Target, a winged helix-turn-helix transcriptional regulator from a Clostridiales bacterium: MDNQMLRKASRMLKTMADPTRLRILLVLGEGEISVKELCEQLGMEQSAISHQLSVLRRERLVTSRRQGRNSLYAPCDHHIYTLIDQVREHVEEL

Starting antibody Fv: VH: EVQLLESGGGLVQPGGSLRLSCAASGFRISTYSMSWVRQAPGKGLEWVSAIRSLTSFTYYADSVKGRFTISRDNSKNTLYLQMNSLRAEDTAVYYCAKSSFGLAYWGQGTLVTVSS VL: DIQMTQSPSSLSASVGDRVTITCRASQSVRIWLNWYQQKPGKAPKLLIYAASNLQSGVPSRFSGSGSGTDFTLTISSLQPEDFATYYCQQELRSSGLTFGQGTKVEIK

The predicted pose of the binder on its target:
């Protein structure tokens, strides 16, 4: 792994470690959800949630699709799903 | 080792109520999404309800919305399904399942029969 | 709810046969599609998650493919223990967790 790949990996992990973004990722790890539902479930304003989702999307941690008037978000792919689940399982084993 | 044990099934008249329990061991029920899935005699699988781990947000199949309530008691490590206004078509074996990737762990099921 | 339609509803096959079961979703579920095996009197067993990922302990003769609306479960060489009913299930939590109607695989 070269230095460029190490910097990309480090940036991705730093993005995931943010408390708010980690909460969003943990919720998304249990399945696809709308921005409206994320706001409701996390008790946060839509502008704050939308900002955090844009950061996660830029780092290719989440993806979205349109369903009617809603944008639905999920982890970007199976690798991100697996990572989120392993973190959850490890913490539970404490 | 993950184990799930359903209980509370039985015979009930239409319009009646029943509460199912699912005792979990080997993991903390608060950490994972949990589902109820049912199977009518000789029929396929039908998802009934789920509860998310972090937010405790609940989901219901259209066929049971307004009649069934999923809940959990973290201190007892137990999942519940409160079933009200029961109908003949609710007759099924009810499974609880732990969600991780897909429904990876299932209980043995408990039979609910709704009959006059 | 997202409707899941399996084909065929049943099939007969011999040990060693290649078996293919298809599942179609009424709208895109992206990759969030699971496959289960169920034998009479038993709870279902997860085989494949997220369209193509083999669950731990499941034999490599099982494989899954597809994305969006069309998915396939393949058993490359059918074994005696594979005679069972198979279900697909979408896992787009925001739209419920609906199952297909099942495909029964029987000995010829």
């Amino acid at each position: 792994m070269d230095n460029q790949m190490l910097r990309k990996a480090s940036r991705m992990l730093k993005t995931m470690a943010d408390p708010t973004r980690l909460r969003i990722l943990l919720v998304l790890g249990e399945g696809e959800i709308s921005v409206k539902e994320l706001c409701e479930q996390l008790g946060m304003e839509q502008s704050a949630i939308s900002h955090q989702l844009s950061v996660l999307r830029r780092e290719r941690l989440v993806t979205s699709r349109r369903q009617g008037r809603n944008s639905l978000y999920a982890p970007c792919d199976h690798h991100i799903y697996t990572l989120i689940d392993q973190v959850r399982e490890h913490v539970e084993e404490l | 080792e993950v184990q799930l044990l359903e209980s509370g099934g039985g015979l009930v008249q239409p319009g009646g109520s029943l509460r199912l329990s699912c005792a979990a061991s080997g993991f903390r029920i608060s950490t994972y999404s949990m589902s109820w899935v049912r199977q009518a005699p000789g029929k396929g699988l039908e998802w009934v309800s789920a509860i998310r781990s972090l937010t405790s947000f609940t989901y219901y199949a259209d066929s049971v919305k307004g009649r069934f309530t999923i809940s959990r008691d973290n201190s007892k490590n137990t999942l519940y399904l409160q079933m009200n206004s029961l109908r003949a078509e609710d007759t099924a074996v009810y499974y609880c399942a732990k969600s991780s990737f897909g429904l990876a762990y299932w209980g043995q099921g408990t039979l609910v029969t709704v009959s006059s | 709810d997202i409707q899941m339609t399996q084909s065929p509803s049943s099939l007969s096959a011999s040990v060693g046969d290649r078996v293919t079961i298809t599942c179609r979703a009424s709208q895109s579920v992206r990759i969030w599609l699971n496959w289960y095996q169920q034998k009479p009197g038993k709870a279902p067993k997860l085989l494949i998650y997220a369209a193509s990922n083999l669950q731990s302990g499941v034999p490599s003769r099982f494989s899954g493919s597809g994305s969006g609306t069309d998915f396939t479960l393949t058993i490359s060489s059918l074994q005696p223990e594979d005679f069972a009913t198979y279900y697909c299930q979408q896992e787009l939590r925001s739209s419920g967790l609906t199952f297909g109607q099942g495909t029964k695989v029987e000995i010829k």

The site is rich in acidic residues. It spans the target's Arg23 to Leu42, including a loop around Glu32, some nearby strands, and a helical face from His78 to Glu92. Numbering is sequential along each chain; binder residues are marked VH or VL, and unmarked residues are the target's. All structures and binding outcomes here are computer predictions, not measurements. Each trial is compared with the reference, the best design so far.

## Trial 1

VH Phe57 rests against Gln41, VH Ser100 hydrogen-bonds to Asp85, and VL Arg30 grazes the strands around Arg65. Would VH F57R/S100L with VL R30N make a stronger or weaker candidate?

Prediction: Weaker, it seems. No reliable pose emerges. Leucine cannot replace serine's hydrogen bond, but any of these edits could be responsible.

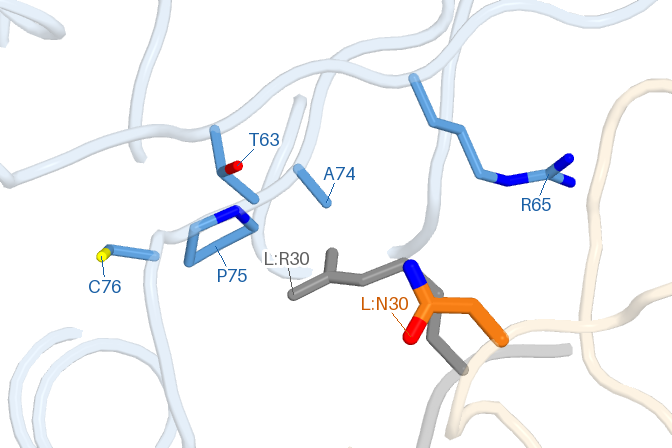
VL R30N near Thr63, Arg65 and Pro75, with the old side chain gray, the new orange and target residues blue. Only one of the repeated predictions is pictured each time, with dashes for its possible hydrogen bonds; the text follows the consensus of the predictions, so the two can differ.

## Trial 2

VH Tyr32 lies against Arg88 and hydrogen-bonds to Glu92, while VL Leu92 contacts Glu32. Does VH Y32F with VL L92K give the target a stronger partner?

Prediction: No, a weaker one, with an uncertain placement. Losing tyrosine's hydroxyl may matter, and lysine's charge, though complementary to Glu32, does not rescue the pair.

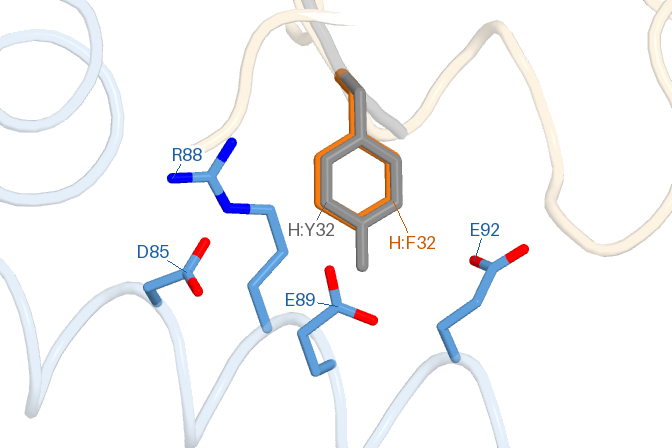
VH Y32F near Arg88, Glu89 and Glu92.

## Trial 3

VH Ser53 hydrogen-bonds to Glu30 through backbone and side chain; VH Phe101 contacts Tyr81, Thr82 and Asp85. Does VH S53K/F101Y bind more tightly?

Prediction: No, less tightly. Both side chains grow, so crowding is possible, but the pose is too uncertain to tell.

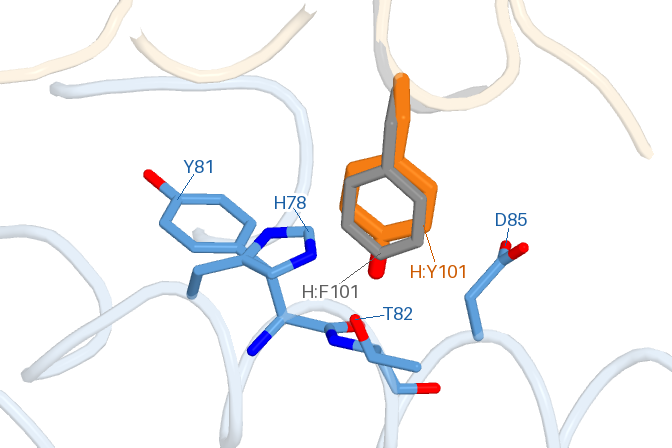
VH F101Y near Tyr81, Thr82 and Asp85.

## Trial 4

VH Leu54 touches Leu26, VH Phe57 meets Gln41, and VH Ser100 bonds to Asp85. Would VH L54F/F57H/S100N hurt the binder's grip?

Prediction: Yes, it would weaken binding. Three contacts are altered at once, and no dependable structure shows which matters.

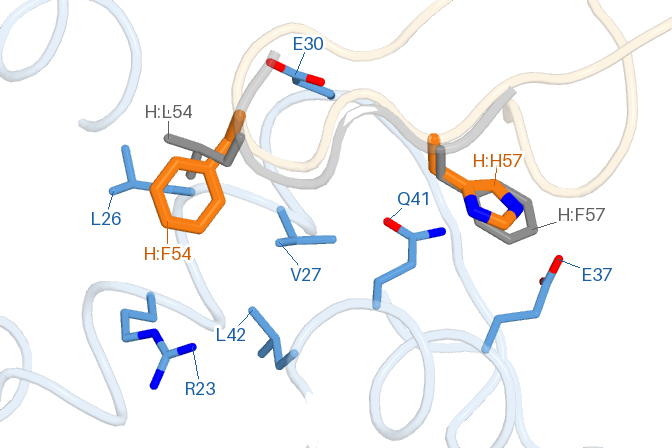
VH L54F/F57H near Leu26, Val27 and Gln41.

## Trial 5

VL Ile31 only brushes His78, as VL Ser94 does Glu32. Would VL I31V/S94N be a stronger or weaker candidate?

Prediction: Weaker, it seems, with no settled pose. Such faint contacts do not explain the loss. The starting design remains the reference.

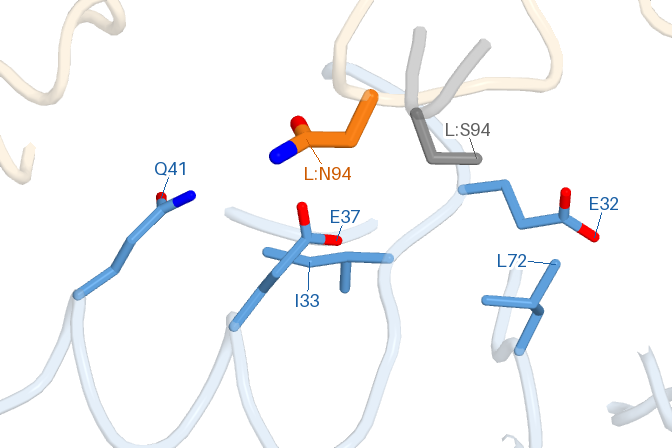
VL S94N near Glu32, Ile33 and Glu37.

## Trial 6

VH Ser33 grazes Glu30, and VH Phe57 leans on Gln41. Does VH S33A/F57Y offer a stronger partner?

Prediction: Yes, a stronger one, and it becomes the reference. VH Ala33 settles against Glu30, VH Tyr57 keeps the Gln41 contact, and VH Leu54 shifts from Leu26 to Arg23. A closer fit around Glu30 may help, though the two edits are not tested separately.

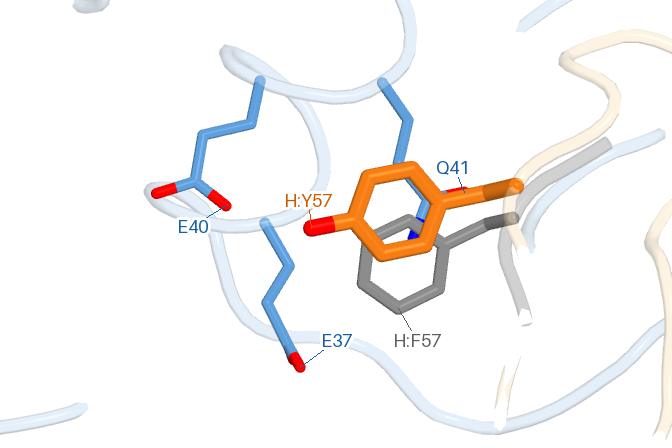
VH F57Y near Glu37, Glu40 and Gln41.

## Trial 7

VH Phe101 spans Tyr81, Thr82 and Asp85, while VL Ser94 now skims Glu30 and Gly31. Does VH F101P with VL S94A bind more tightly?

Prediction: Yes, more tightly, so both edits carry forward. VH Pro101 touches only Tyr81, and VL Ala94 stays peripheral. VH Thr31 gains a backbone hydrogen bond to Arg88, while VL loses its bonds to Gln67. Proline may stiffen CDR-H3 in a useful shape, offsetting its smaller contact surface.

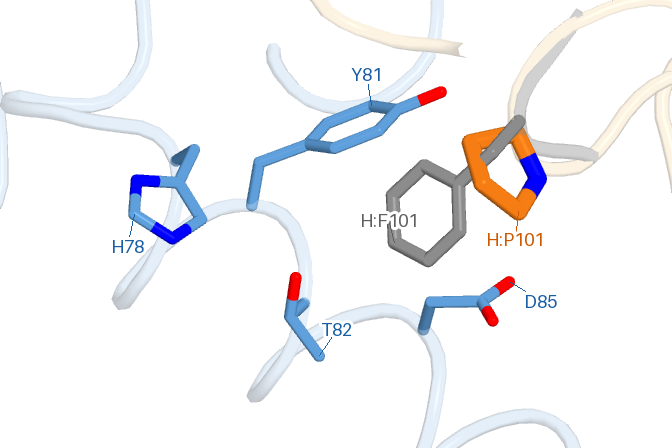
VH F101P near Tyr81, Thr82 and Asp85.

## Trial 8

VH Tyr57 contacts Gln41; VL Arg93 lies against Glu32 and forms a salt bridge with Glu37. Would VH Y57T with VL R93E hurt the grip?

Prediction: Yes, it would weaken binding greatly. VH Thr57 still reaches Gln41, but VL Glu93 has no lasting contact. Reversing a charge beside two glutamates is the likelier cause, although the lost aromatic ring may contribute.

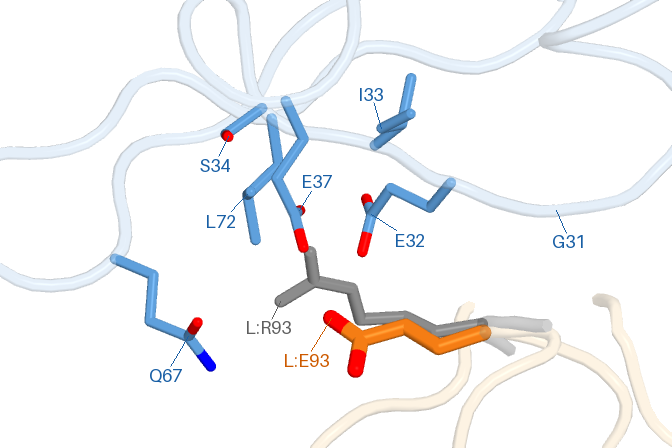
VL R93E near Glu32 and Glu37.

## Trial 9

VH Thr31 contacts and hydrogen-bonds to both Arg88 and Glu92, while VL Glu91 brushes Gly31 and Tyr81. Would VH T31S with VL E91S be stronger or weaker?

Prediction: Stronger, it seems, making this the new reference. VH Ser31 keeps only the Glu92 bond, VH Tyr32 gains contact with Glu92, and VL Ser91 just grazes Gly31. Removing a negative charge near this acidic surface plausibly helps.

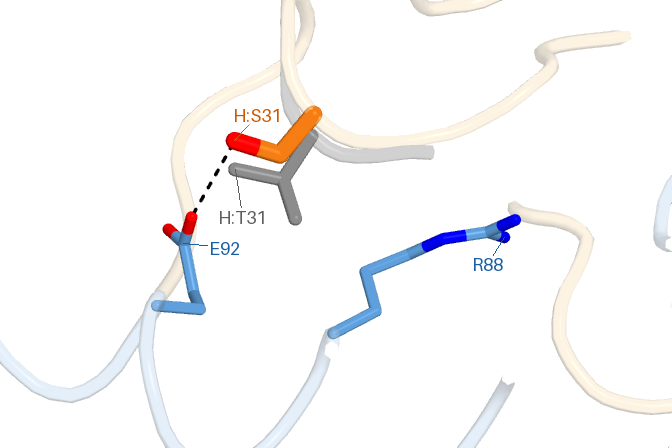
VH T31S near Arg88 and Glu92.

## Trial 10

VH Arg28 touches Glu92 and bonds to it through the backbone; VH Leu54 rests on Arg23. Does VH R28T/L54V give a stronger partner?

Prediction: No, an equivalent one, so the reference stays. VH Thr28 keeps the backbone bond and adds a side-chain one. VH Val54 nestles against Arg23, Leu26 and Val27, and VH Thr55 reaches Leu42. These extra contacts bring no clear gain.

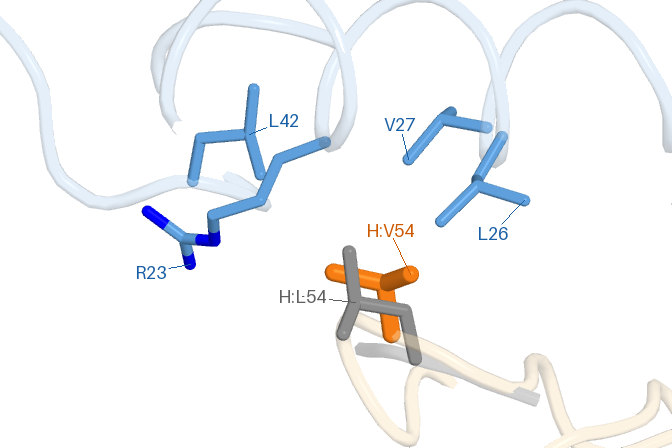
VH L54V near Arg23, Leu26, Val27 and Leu42.

## Trial 11

VH Tyr32 contacts Arg88, Glu89 and Glu92, hydrogen-bonding to Glu89. VL Trp32 and the framework's VL Tyr49 both touch Tyr81. Does VH Y32D with VL W32V/Y49M bind more tightly?

Prediction: No, about as tightly, and it is not kept. VH Asp32 forms a salt bridge with Arg88 but sits near the like charges of Glu30 and Glu92. VL Met49 holds Tyr81, while VL Val32 hardly reaches it. VH Lys98 loses its salt bridge to Glu89, and VH Ser100 trades Asp85 for the Glu30 backbone. Gains and losses may cancel.

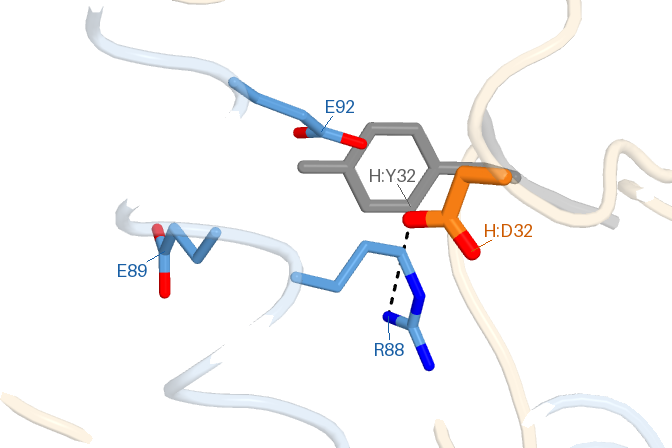
VH Y32D near Arg88, Glu89 and Glu92.

## Trial 12

VH Leu54 meets Arg23, while VL Gly96 has no regular contact. Would VH L54V with VL G96S hurt the grip?

Prediction: No, binding should hold steady, leaving the reference unchanged. VH Val54 moves onto Leu26 and Val27, and VL Ser96 stays out of contact. Either small aliphatic residue appears to suit VH position 54.

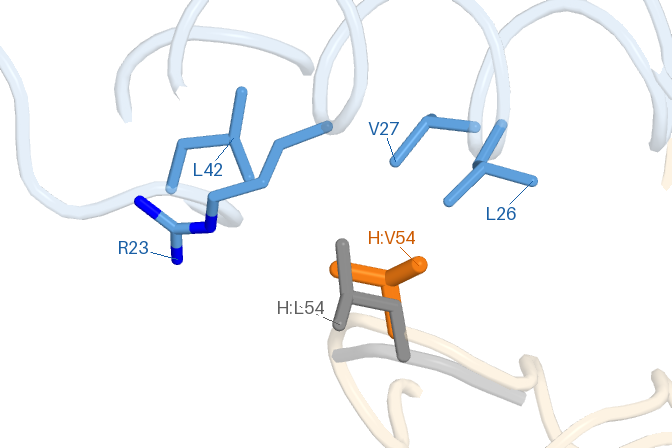
VH L54V near Arg23, Leu26 and Val27.

## Trial 13

VH Leu54 touches Arg23, VH Ser100 bonds to Asp85, and VL Leu92 lies against Glu32, sharing a backbone hydrogen bond. Would VH L54Y/S100A with VL L92D be stronger or weaker?

Prediction: Much weaker, it seems. VH Tyr54 finds no stable contact, and VH Ala100 loses the Asp85 bond. VL Asp92 keeps the backbone bond but puts negative charge beside Glu32, which VL Arg93 no longer lies against. Poor fit, a missing hydroxyl and repulsion could all contribute.

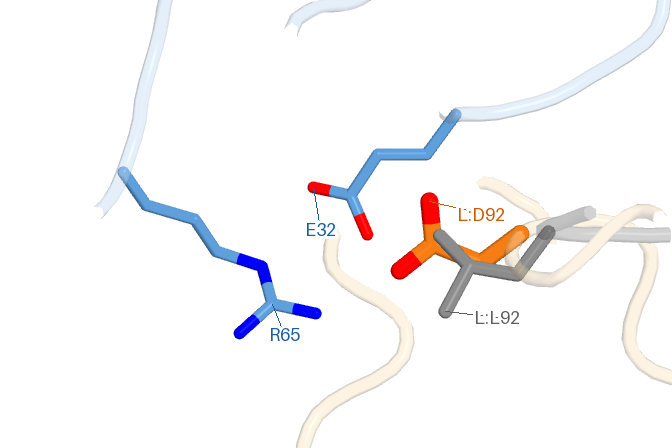
VL L92D near Glu32 and Arg65.

## Trial 14

VH Ser53 bonds to Glu30 through backbone and hydroxyl, and VH Leu54 contacts Arg23. Does VH S53A/L54V provide a stronger partner?

Prediction: No, an equivalent one, and the reference stands. VH Ala53 retains the backbone bond, while VH Val54 covers Arg23, Leu26 and Val27. The serine hydroxyl looks dispensable, at least alongside valine.

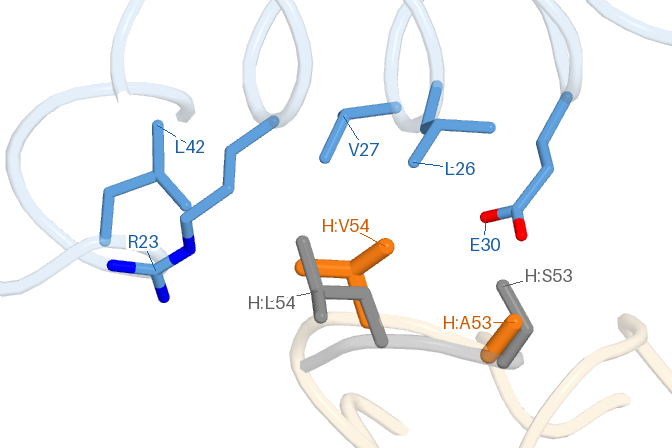
VH S53A/L54V near Leu26, Val27 and Glu30.

## Trial 15

VH Arg28 contacts Glu92, VH Leu54 contacts Arg23, and VL Ile31 now rests on His78. Does VH R28T/L54V with VL I31D bind more tightly?

Prediction: Yes, more tightly, and all three edits enter the reference. VH Thr28 keeps the backbone bond to Glu92, and VH Val54 again spans Arg23, Leu26 and Val27. The VH pair alone is neutral in trial 10, which points to VL I31D. Since VL Asp31 makes no persistent contact, it may act indirectly: neighboring VL Arg30 gains a salt bridge with Glu32, and VH Ser31 a backbone bond to Arg88.

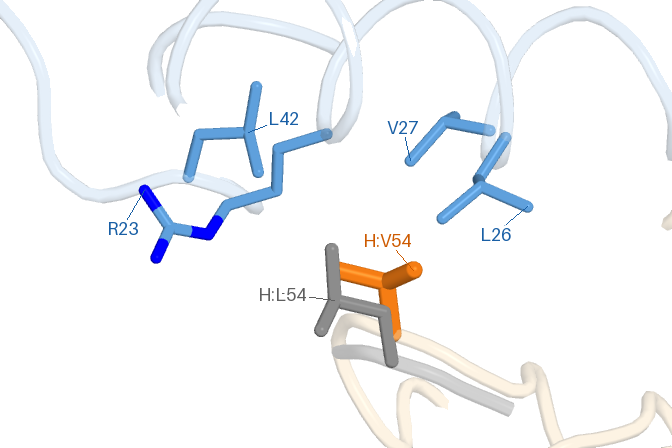
VH L54V near Arg23, Leu26, Val27 and Leu42.

## Trial 16

VH Ser53 hydrogen-bonds to Glu30, and VL Ala50 skims His78. Would VH S53Y with VL A50V hurt the grip?

Prediction: Yes, it would weaken binding. VH Tyr53 contacts Leu26 and Glu30 and hydrogen-bonds to Arg88, while VL Val50 stays marginal. However, VH Val54 loses Arg23 and VH Thr55 loses Leu42, suggesting that the ring displaces CDR-H2.

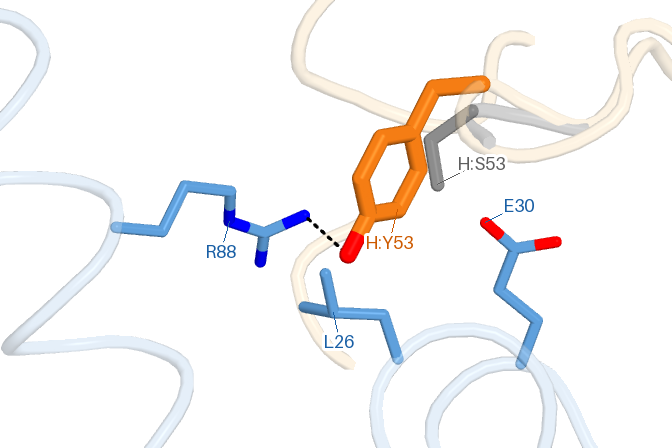
VH S53Y near Leu26, Glu30 and Arg88.

## What this target wants

The best design comes from trial 15 and is predicted to bind far better than the start. It carries VH R28T/T31S/S33A/L54V/F57Y/F101P and VL I31D/E91S/S94A.

Final sequences: VH: EVQLLESGGGLVQPGGSLRLSCAASGFTISSYAMSWVRQAPGKGLEWVSAIRSVTSYTYYADSVKGRFTISRDNSKNTLYLQMNSLRAEDTAVYYCAKSSPGLAYWGQGTLVTVSS VL: DIQMTQSPSSLSASVGDRVTITCRASQSVRDWLNWYQQKPGKAPKLLIYAASNLQSGVPSRFSGSGSGTDFTLTISSLQPEDFATYYCQQSLRASGLTFGQGTKVEIK

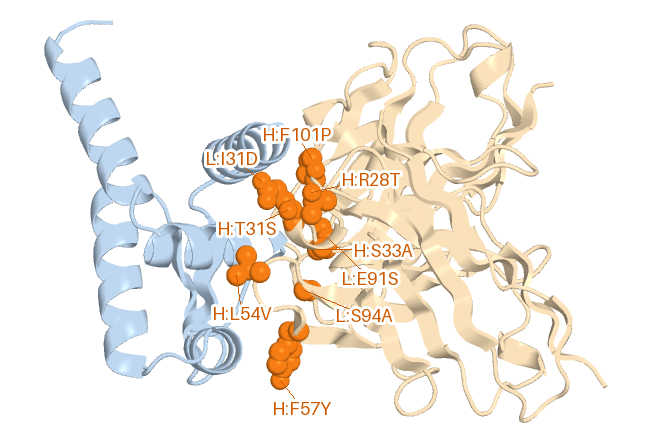
The final complex, with the target pale blue, the binder pale orange and changed side chains as orange spheres.

The predictions favor a compact fit around Glu30: a salt bridge from VH Arg52, alanine at VH 33, and serine or alanine at VH 53. Valine or leucine at VH 54 suits the patch at Arg23, Leu26 and Val27, while VH Thr55, Tyr57 and Tyr59 engage Gln41.

Along the helical face, the favored design places small polar residues at VH 28 and 31 by Glu92, VH Tyr32 against Arg88, VH Ser100 at Asp85 and VH Pro101 on Tyr81. On the light chain, it pairs VL Arg30 with Glu32 and VL Arg93 with Glu37, keeps VL Leu92 against Glu32, and has aspartate at VL 31.

Although most evidence comes from combined edits, the predictions argue against acidic residues at VL 91 to 93, bulky side chains at VH 53 and aromatic rings at VH 54.